Q: What chemical problem does this site on an M15 family peptidase from a Gammaproteobacteria bacterium pose?

A: It is a largely helical surface where carboxylates lie among lysine, arginine and a few hydrophobic side chains. A binder must accommodate both charges while covering the nonpolar parts.

Q: Here is the target: MRLGEKQELFMRLLPQLINYAHELGYEIRGGDLFRDPRVHGLIGEKKAYGYRNSAHKLKIAIDLNLFENGKWLQETKDHEELGIWWEQQHELCRWGGRFNDGNHYSLEHNGNK

And the starting antibody Fv: VH: EVQLVESGGGLVQPGGSLRLSCAASGFTLRLYLMSWVRQAPGKGLEWVSVIFRSRLTNYADSVKGRFTISRHNSKNTLYLQMNSLRAEDTAVYYCARIFIDEAVWGQGTTVTVSS VL: DIVMTQSPSFLSASVGDRVTITCRASQGIREADLAWYQQKPGKAPKLLIYAGSRLQSGVPSRFSGSGSGTEFTLTISSLQPEDFATYYCQQTIKSPPWTFGQGTKLEIK

Here is the predicted structure of the unmutated complex.
Amino acid sequence: MRLGEKQELFMRLLPQLINYAHELGYEIRGGDLFRDPRVHGLIGEKKAYGYRNSAHKLKIAIDLNLFENGKWLQETKDHEELGIWWEQQHELCRWGGRFNDGNHYSLEHNGNK
Amino acid sequence: EVQLVESGGGLVQPGGSLRLSCAASGFTLRLYLMSWVRQAPGKGLEWVSVIFRSRLTNYADSVKGRFTISRHNSKNTLYLQMNSLRAEDTAVYYCARIFIDEAVWGQGTTVTVSS
Amino acid sequence: DIVMTQSPSFLSASVGDRVTITCRASQGIREADLAWYQQKPGKAPKLLIYAGSRLQSGVPSRFSGSGSGTEFTLTISSLQPEDFATYYCQQTIKSPPWTFGQGTKLEIK
Repeated sequence: MRLGEKQELFMRLLPQLINYAHELGYEIRGGDLFRDPRVHGLIGEKKAYGYRNSAHKLKIAIDLNLFENGKWLQETKDHEELGIWWEQQHELCRWGGRFNDGNHYSLEHNGNK
Repeated sequence: EVQLVESGGGLVQPGGSLRLSCAASGFTLRLYLMSWVRQAPGKGLEWVSVIFRSRLTNYADSVKGRFTISRHNSKNTLYLQMNSLRAEDTAVYYCARIFIDEAVWGQGTTVTVSS
Repeated sequence: DIVMTQSPSFLSASVGDRVTITCRASQGIREADLAWYQQKPGKAPKLLIYAGSRLQSGVPSRFSGSGSGTEFTLTISSLQPEDFATYYCQQTIKSPPWTFGQGTKLEIK
């Protein structure tokens, strides 16, 4: 699957991710969706905090900040049910919590996730 | 200190029922994916069931329809209701908080299904 | 269901030996989905390695994990007396059931 097709797939799946988080009883505030190369550098470069999130630079990742009763849930375990669900939606879906980056949801592209 | 303590095991006849309890301390049980894992005498580990934060549940095919995982949030306790018990359900049953880099296990409670 | 098959089921070795235990999945899984557990008689399992190759806190560096697709290995580079135990792999890809291998019993020669 080409990158452009993955970007289209990600946008198709993203509303379902957001809806399911609400079904689980969370409120969401968006984190990074797209990492601007002018701020974070090109893929493979680190210019700000963007190195770990190559998938954000490819526009196939989102960070979700989950809230419960106004409280920001900051730990990987807070995301585990949503993350497990995300990985079931397509063979390319990746949840960052397997590597202690629990708010990160992406598609894999050439090892970027 | 984080701990899981199982109880409620015992000897029961085939077709009988038993309810296992798992008391959690040192963490809020409802916030975690919680599992039951069993081990028959001299055998390997067998995943049995999971309950998610949402209370969504899944079961191994060998117990589906007979076992029910649940929790009581204010008691900080996980349960496994076992109905229509069979000889092959004889095992040590472990309550477990399994999450990627964490594995908190109880000591296990023994269930023996025999005439 | 994904069947996890370990080999060997039984292994006899001496202190200081290098030991390799193999876990094979019935279909492709990711390194991220694989864990290794150690269990001593009468005790609950202990997590050694998660995400295929990451050592759990407090686990000695003589333990290592590798593999991808359908074949994964646990290696003990220099066996110590406390390493005689039964070892299990487990997969956690996508959705339950999250199955264990049948186990590898490592005994003193």

How should I read the results?

A: All structures and effects on binding are computed, not measured. Numbering is sequential along each chain. Antibody residues are marked HC or LC, for heavy or light chain; unmarked residues are the target's. Each variant is built on and compared with the baseline, the best design so far.

Q: HC Arg30 forms a salt bridge with Glu68, HC Leu33 rests against Glu80, and LC Trp98 against Ile84. How would you categorise HC R30D + HC L33S + LC W98F?

A: Strongly affinity-reducing, by prediction, with no reliable binding mode. Facing Glu68 with an acid and shrinking two packing residues could each hurt, but their effects cannot be separated.

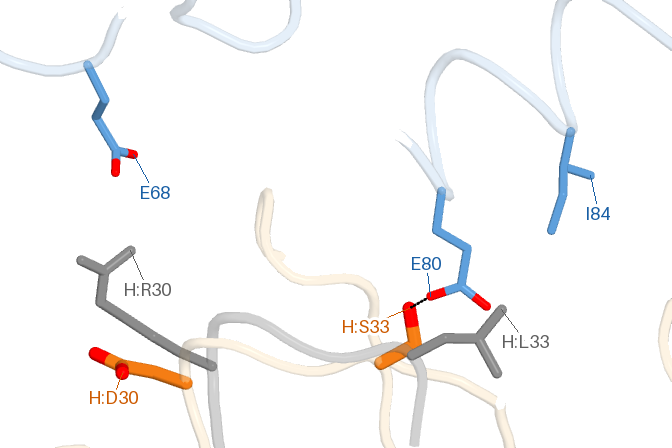
HC R30D and HC L33S near Glu68, Glu80 and Ile84, with old side chains gray, new ones orange and target residues blue. Here and below, any dashes link polar atoms that lie close in one sampled model; only those that persist from model to model count as bonds in the text.

Q: HC Arg30 pairs with Glu68, LC Arg30 pairs with Glu87 near Arg94 and Arg98, and LC Arg54 contacts Phe99. Does HC R30Y + LC R30Q + LC R54Y cost us binding?

A: Yes, the predicted loss is large, and the complex is not placed convincingly. Removing three positive charges from a partner of this acid-rich site may be responsible.

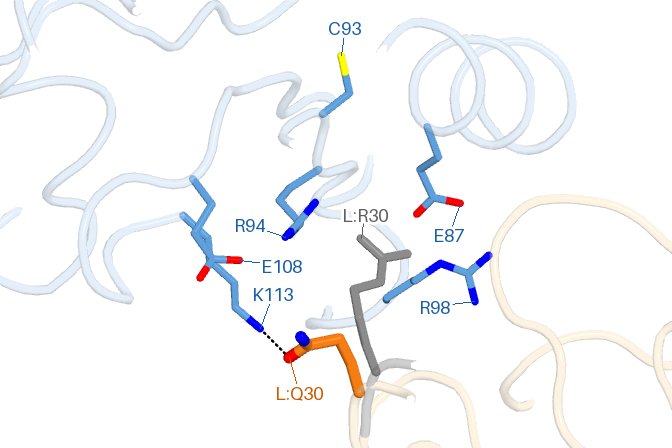
LC R30Q with Glu87, Arg94, Arg98 and Glu108.

Q: HC Phe99, in CDR-H3, lies against Glu80 and Trp95. True or false: HC F99Y binds less tightly than the baseline.

A: True, it is predicted to bind far less tightly, with no trustworthy pose. Tyrosine adds only a hydroxyl, so this spot probably lacks room or a partner for it.

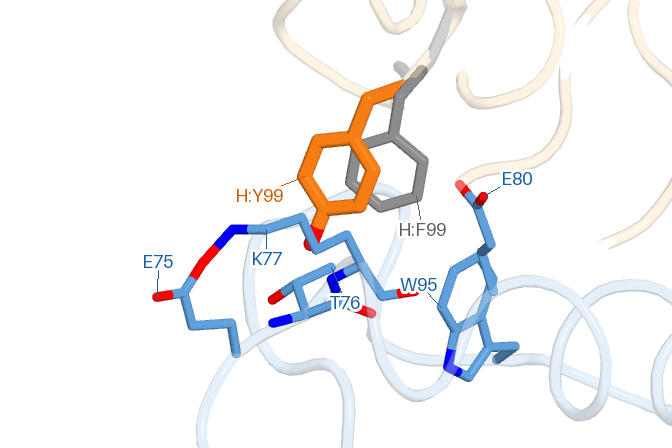
HC F99Y overlaid on the baseline pose, near Lys77, Glu80 and Trp95.

Q: HC Ser54 hydrogen-bonds to Glu81 through both side chain and backbone. Tell me if HC S54D compromises binding.

A: Yes, predicted binding is badly compromised, and the docking becomes uncertain. Aspartate likely replaces a hydrogen-bond donor with a charge that Glu81 repels.

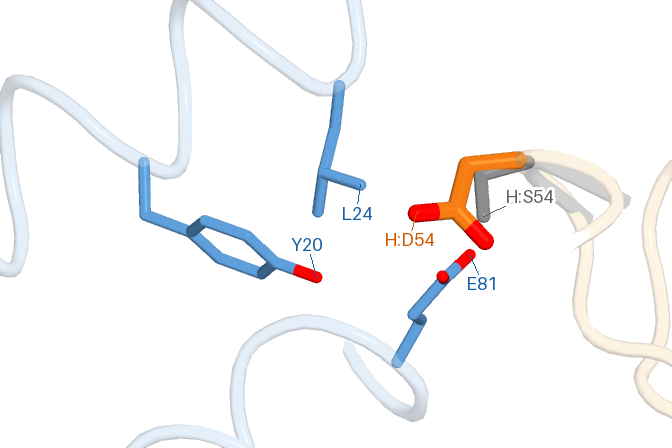
HC S54D overlaid on the baseline pose, near Tyr20, Leu24 and Glu81.

Q: HC Tyr32, in CDR-H1, leans on Lys77. How would you categorise HC Y32R?

A: Affinity-enhancing in the prediction, so it joins the baseline. HC Arg32 still lies along Lys77 and adds salt bridges to Glu75 and Asp78. HC Glu102 now pairs with Lys77 too. These pairings apparently outweigh having HC Arg32 and HC Arg97 near the positive lysine.

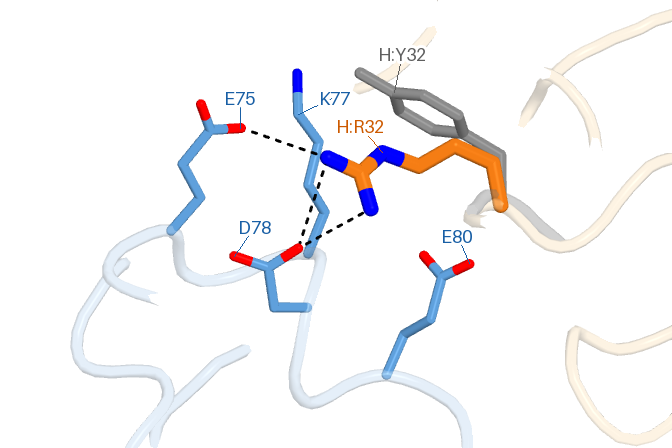
HC Y32R with Glu75, Lys77, Asp78 and Glu80.

Q: LC Tyr50, a framework residue, just grazes Asn100. Does LC Y50H cost us anything?

A: No cost; predicted binding holds about level, and the baseline stays. The histidine makes no persistent contact, suggesting that the original touch matters little.

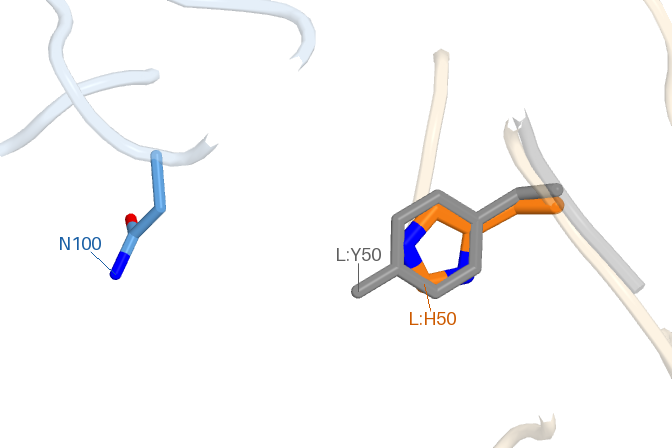
LC Y50H with Asn100.

Q: HC Leu33 packs against Glu80 and now also hydrogen-bonds to it through the backbone. True or false: HC L33R binds less tightly than the baseline.

A: True, much less tightly by prediction, and no dependable pose emerges. Arginine beside glutamate sounds attractive, but a long, charged side chain probably fits poorly in leucine's space.

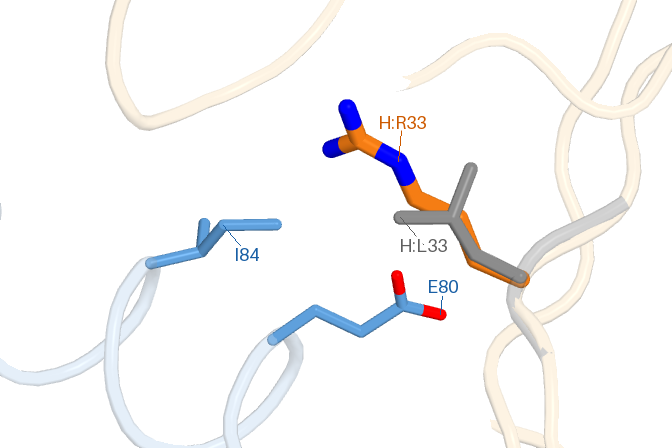
HC L33R overlaid on the baseline pose, near Glu80 and Ile84.

Q: HC Asp101 only brushes Asn100. Tell me if HC D101Q compromises binding.

A: No, modelled binding is intact but no better, so the edit is left out. Glutamine hydrogen-bonds to Asn100, while HC Glu102 stops packing against Lys77. A peripheral hydrogen bond may gain little because water offers similar ones.

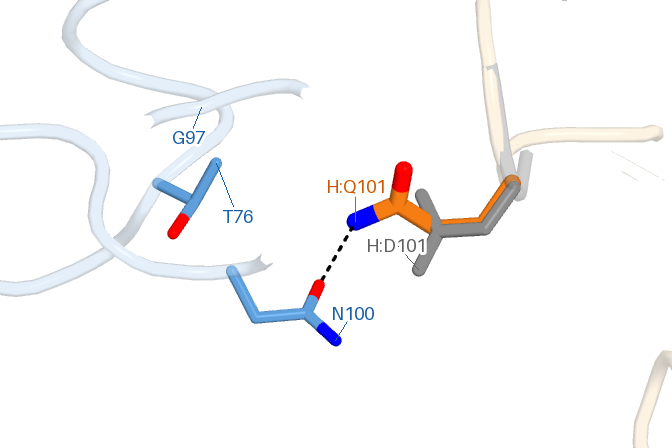
HC D101Q with Thr76, Gly97 and Asn100.

Q: HC Glu102 packs and pairs with Lys77, close to the like-charged Glu80. How would you categorise HC E102D?

A: Predicted affinity-neutral, leaving the baseline unchanged. The shorter acid loses steady contact, HC Arg30 releases Glu68, and HC Arg32 trades Glu75 and Asp78 for Glu80. The charge network seems able to rearrange at little cost.

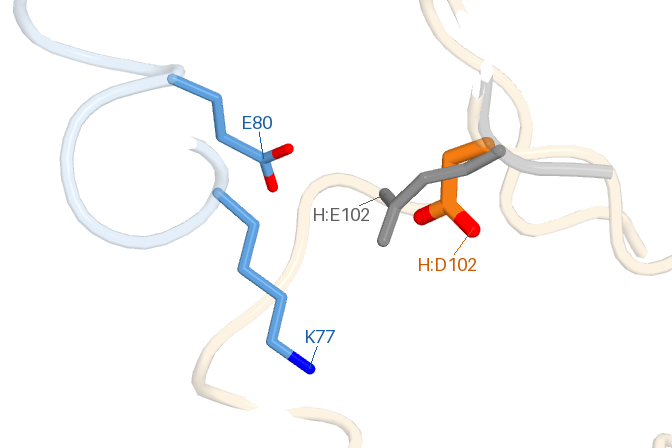
HC E102D with Lys77 and Glu80.

Q: HC Leu33 meets Glu80 with its side chain and backbone. Does HC L33V cost us binding?

A: Yes, a great deal of predicted binding is lost. Valine keeps both interactions, so the contacts do not explain it. Since arginine also fares badly here, leucine's particular shape may matter.

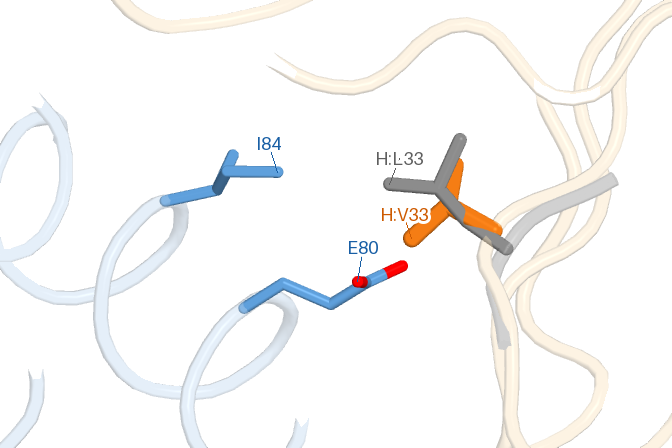
HC L33V with Glu80 and Ile84.

Q: HC Leu56 skims Glu81, HC Ala103 has no lasting contact, and LC Thr92 hydrogen-bonds to Arg98. True or false: HC L56I + HC A103I + LC T92D binds less tightly than the baseline.

A: True, it is expected to bind less tightly. LC Asp92 forms a salt bridge with Arg98, and the isoleucines add almost no contact. LC Ala32 swaps its packing against Arg98 and Phe99 for a backbone hydrogen bond to Arg98, while LC Lys94 settles against Glu87 and Gln88. No single edit can be blamed.

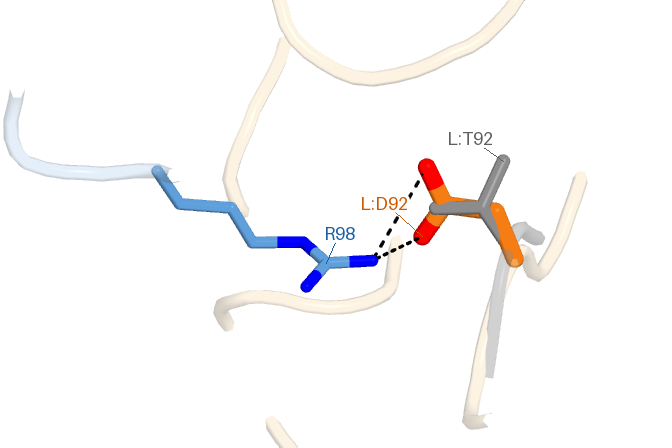
LC T92D with Arg98.

Q: LC Asp33, in CDR-L1, forms a salt bridge with Arg98. Tell me if LC D33N compromises binding.

A: No, computed binding is about the same, and the baseline stands. Asparagine scarcely reaches Arg98, and LC Arg30 loses its pairing with Glu87. Neither salt bridge appears essential.

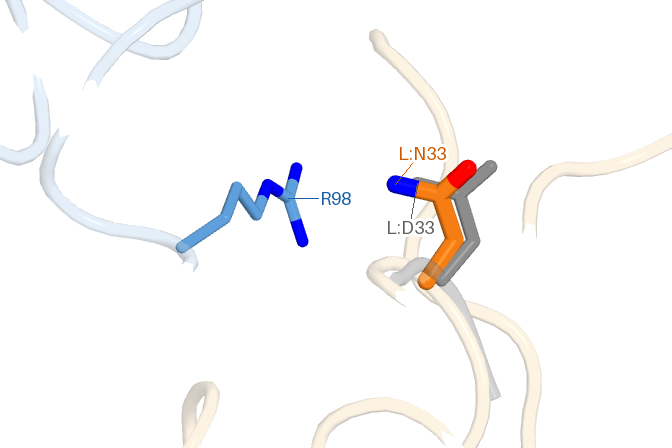
LC D33N with Arg98.

Q: HC Ile100 sits against Trp95 and Arg98, LC Thr92 hydrogen-bonds to Arg98, and LC Lys94 makes a backbone hydrogen bond to Gln88. How would you categorise HC I100G + LC T92D + LC K94G?

A: Sharply affinity-reducing in the prediction, with no credible pose. The glycines could strip away packing and loosen both CDR3 loops, though neither is tested alone.

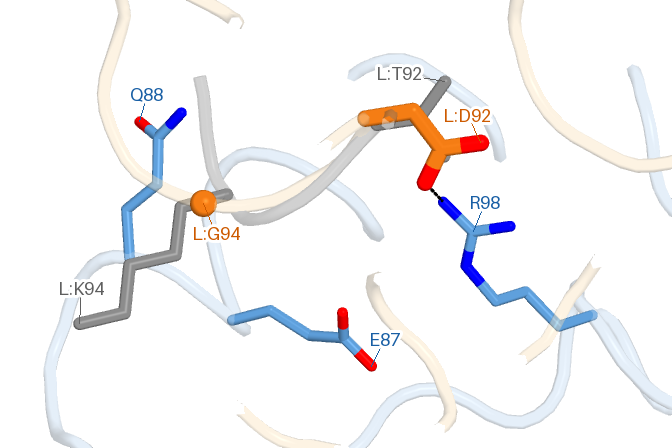
LC K94G and LC T92D with Glu87, Gln88 and Arg98.

Q: HC Arg32 pairs with Glu75 and Asp78 while lying along Lys77. Does HC R32F cost us binding?

A: Yes, heavily, according to the prediction. Phenylalanine keeps the Lys77 contact but cannot form salt bridges. HC Glu102 also stops packing on Lys77, and LC Lys94 loses its bond to Gln88. As with the original tyrosine, a ring seems a poor substitute for reaching the acids.

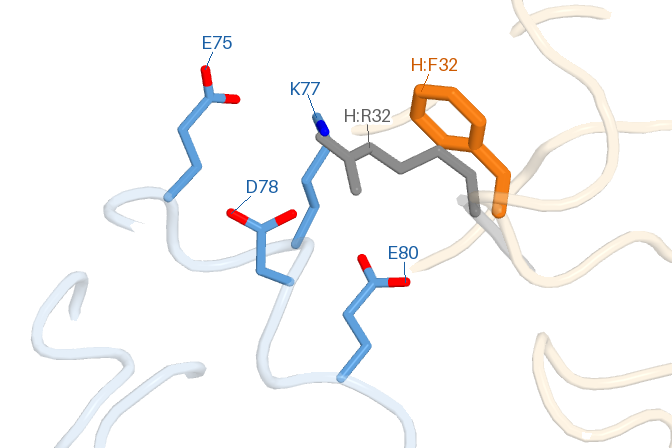
HC R32F with Glu75, Lys77, Asp78 and Glu80.

Q: HC Phe52, in CDR-H2, covers Glu81 and Ile84. True or false: HC F52V binds less tightly than the baseline.

A: True, predicted binding is weaker. Valine still touches Glu81 but no longer reaches Ile84, and that lost hydrophobic contact is the likely cost.

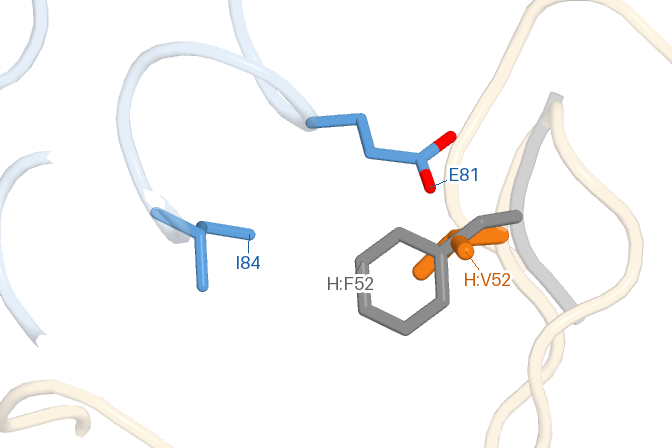
HC F52V with Glu81 and Ile84.

Q: HC Arg32 pairs with Glu75 and Asp78. HC Arg53 pairs with Glu68, packs against Tyr26 and bonds to Glu81 through the backbone. LC Arg30 pairs with Glu87 and touches Arg94. Tell me if HC R32E + HC R53V + LC R30K compromises binding.

A: Yes, predicted binding is severely compromised, and no well-defined complex results. Putting glutamate among acids and removing a partner of Glu68 are both plausible causes, but the edits are confounded.

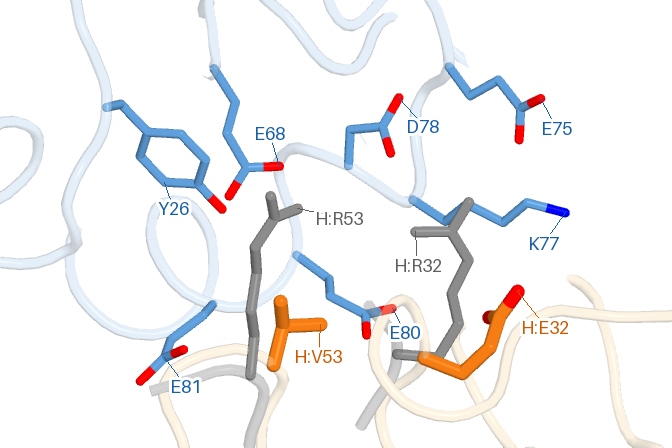
HC R32E and HC R53V overlaid on the baseline pose, near Tyr26, Glu68, Glu75, Asp78 and Glu81.

Q: HC Ile100 contacts Trp95 and Arg98, LC Asp33 pairs with Arg98, and LC Thr92 hydrogen-bonds to it. How would you categorise HC I100L + LC D33Y + LC T92D?

A: Affinity-enhancing by prediction, and all three edits enter the baseline. HC Leu100 keeps the old contacts, LC Tyr33 packs against Glu87 and Arg98, and LC Asp92 takes over the salt bridge to Arg98 while retaining a backbone hydrogen bond. HC Phe99 also reaches Arg98, LC Arg30 switches from Glu87 to Glu108, and LC Ala32 leaves Phe99.

Enclosing Arg98 while still pairing its charge may explain the gain. Credit belongs to the set, especially since LC T92D also appears in two variants predicted to be weaker.

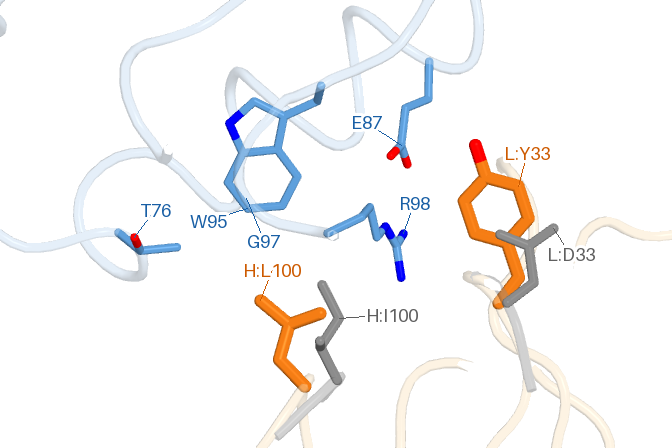
HC I100L and LC D33Y with Glu87, Trp95 and Arg98.

Q: HC Arg32 still bridges to Glu75 and Asp78 beside Lys77. Does HC R32K cost us binding?

A: Yes, the modelled loss is large. Lysine stays against the like-charged Lys77 but forms neither salt bridge. Charge alone seems insufficient; arginine's longer reach and broad guanidinium group probably matter.

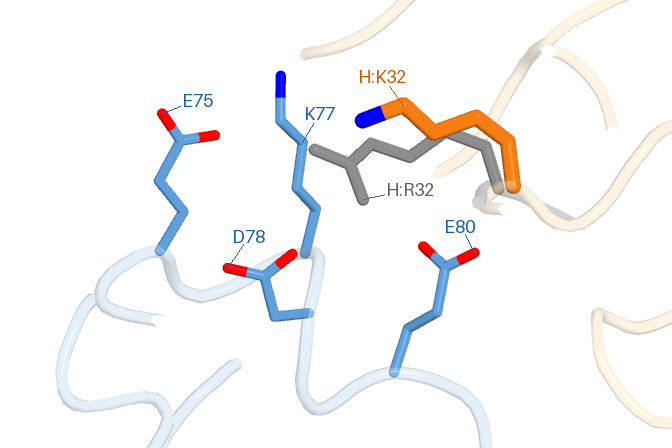
HC R32K with Glu75, Lys77, Asp78 and Glu80.

Q: Which design is best overall?

A: The one carrying HC Y32R + HC I100L + LC D33Y + LC T92D. It is predicted to bind far better than the start, with a confidently modelled interface.

Its sequence is: VH: EVQLVESGGGLVQPGGSLRLSCAASGFTLRLRLMSWVRQAPGKGLEWVSVIFRSRLTNYADSVKGRFTISRHNSKNTLYLQMNSLRAEDTAVYYCARIFLDEAVWGQGTTVTVSS VL: DIVMTQSPSFLSASVGDRVTITCRASQGIREAYLAWYQQKPGKAPKLLIYAGSRLQSGVPSRFSGSGSGTEFTLTISSLQPEDFATYYCQQDIKSPPWTFGQGTKLEIK

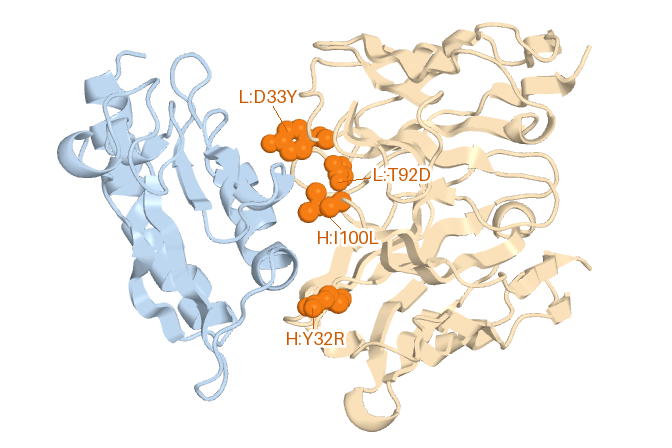
The whole final complex, with the target pale blue, the binder pale orange and side chains that differ from the start as orange spheres.

Q: What does this target want from a binder?

A: At the acidic patch around Lys77, the predictions favor arginine at HC 32, where lysine and aromatic rings do worse. Along the helix bearing Glu80, Glu81 and Ile84, they favor closely fitted hydrophobic residues, namely HC Leu33, HC Phe52 and HC Phe99, with HC Ser54 donating a hydrogen bond. Around Arg98, they favor HC Leu100 and LC Tyr33 for packing together with LC Asp92 for charge. HC Arg30 and HC Arg53 pair with Glu68, and LC Trp98 covers Ile84, though these are only tested in combinations.

Modest changes at LC 50, HC 101 and HC 102 make little predicted difference. The things to avoid are an acid facing Glu81, a hydroxyl on HC Phe99, a smaller residue at HC 52, and a shorter or charged replacement for HC Leu33.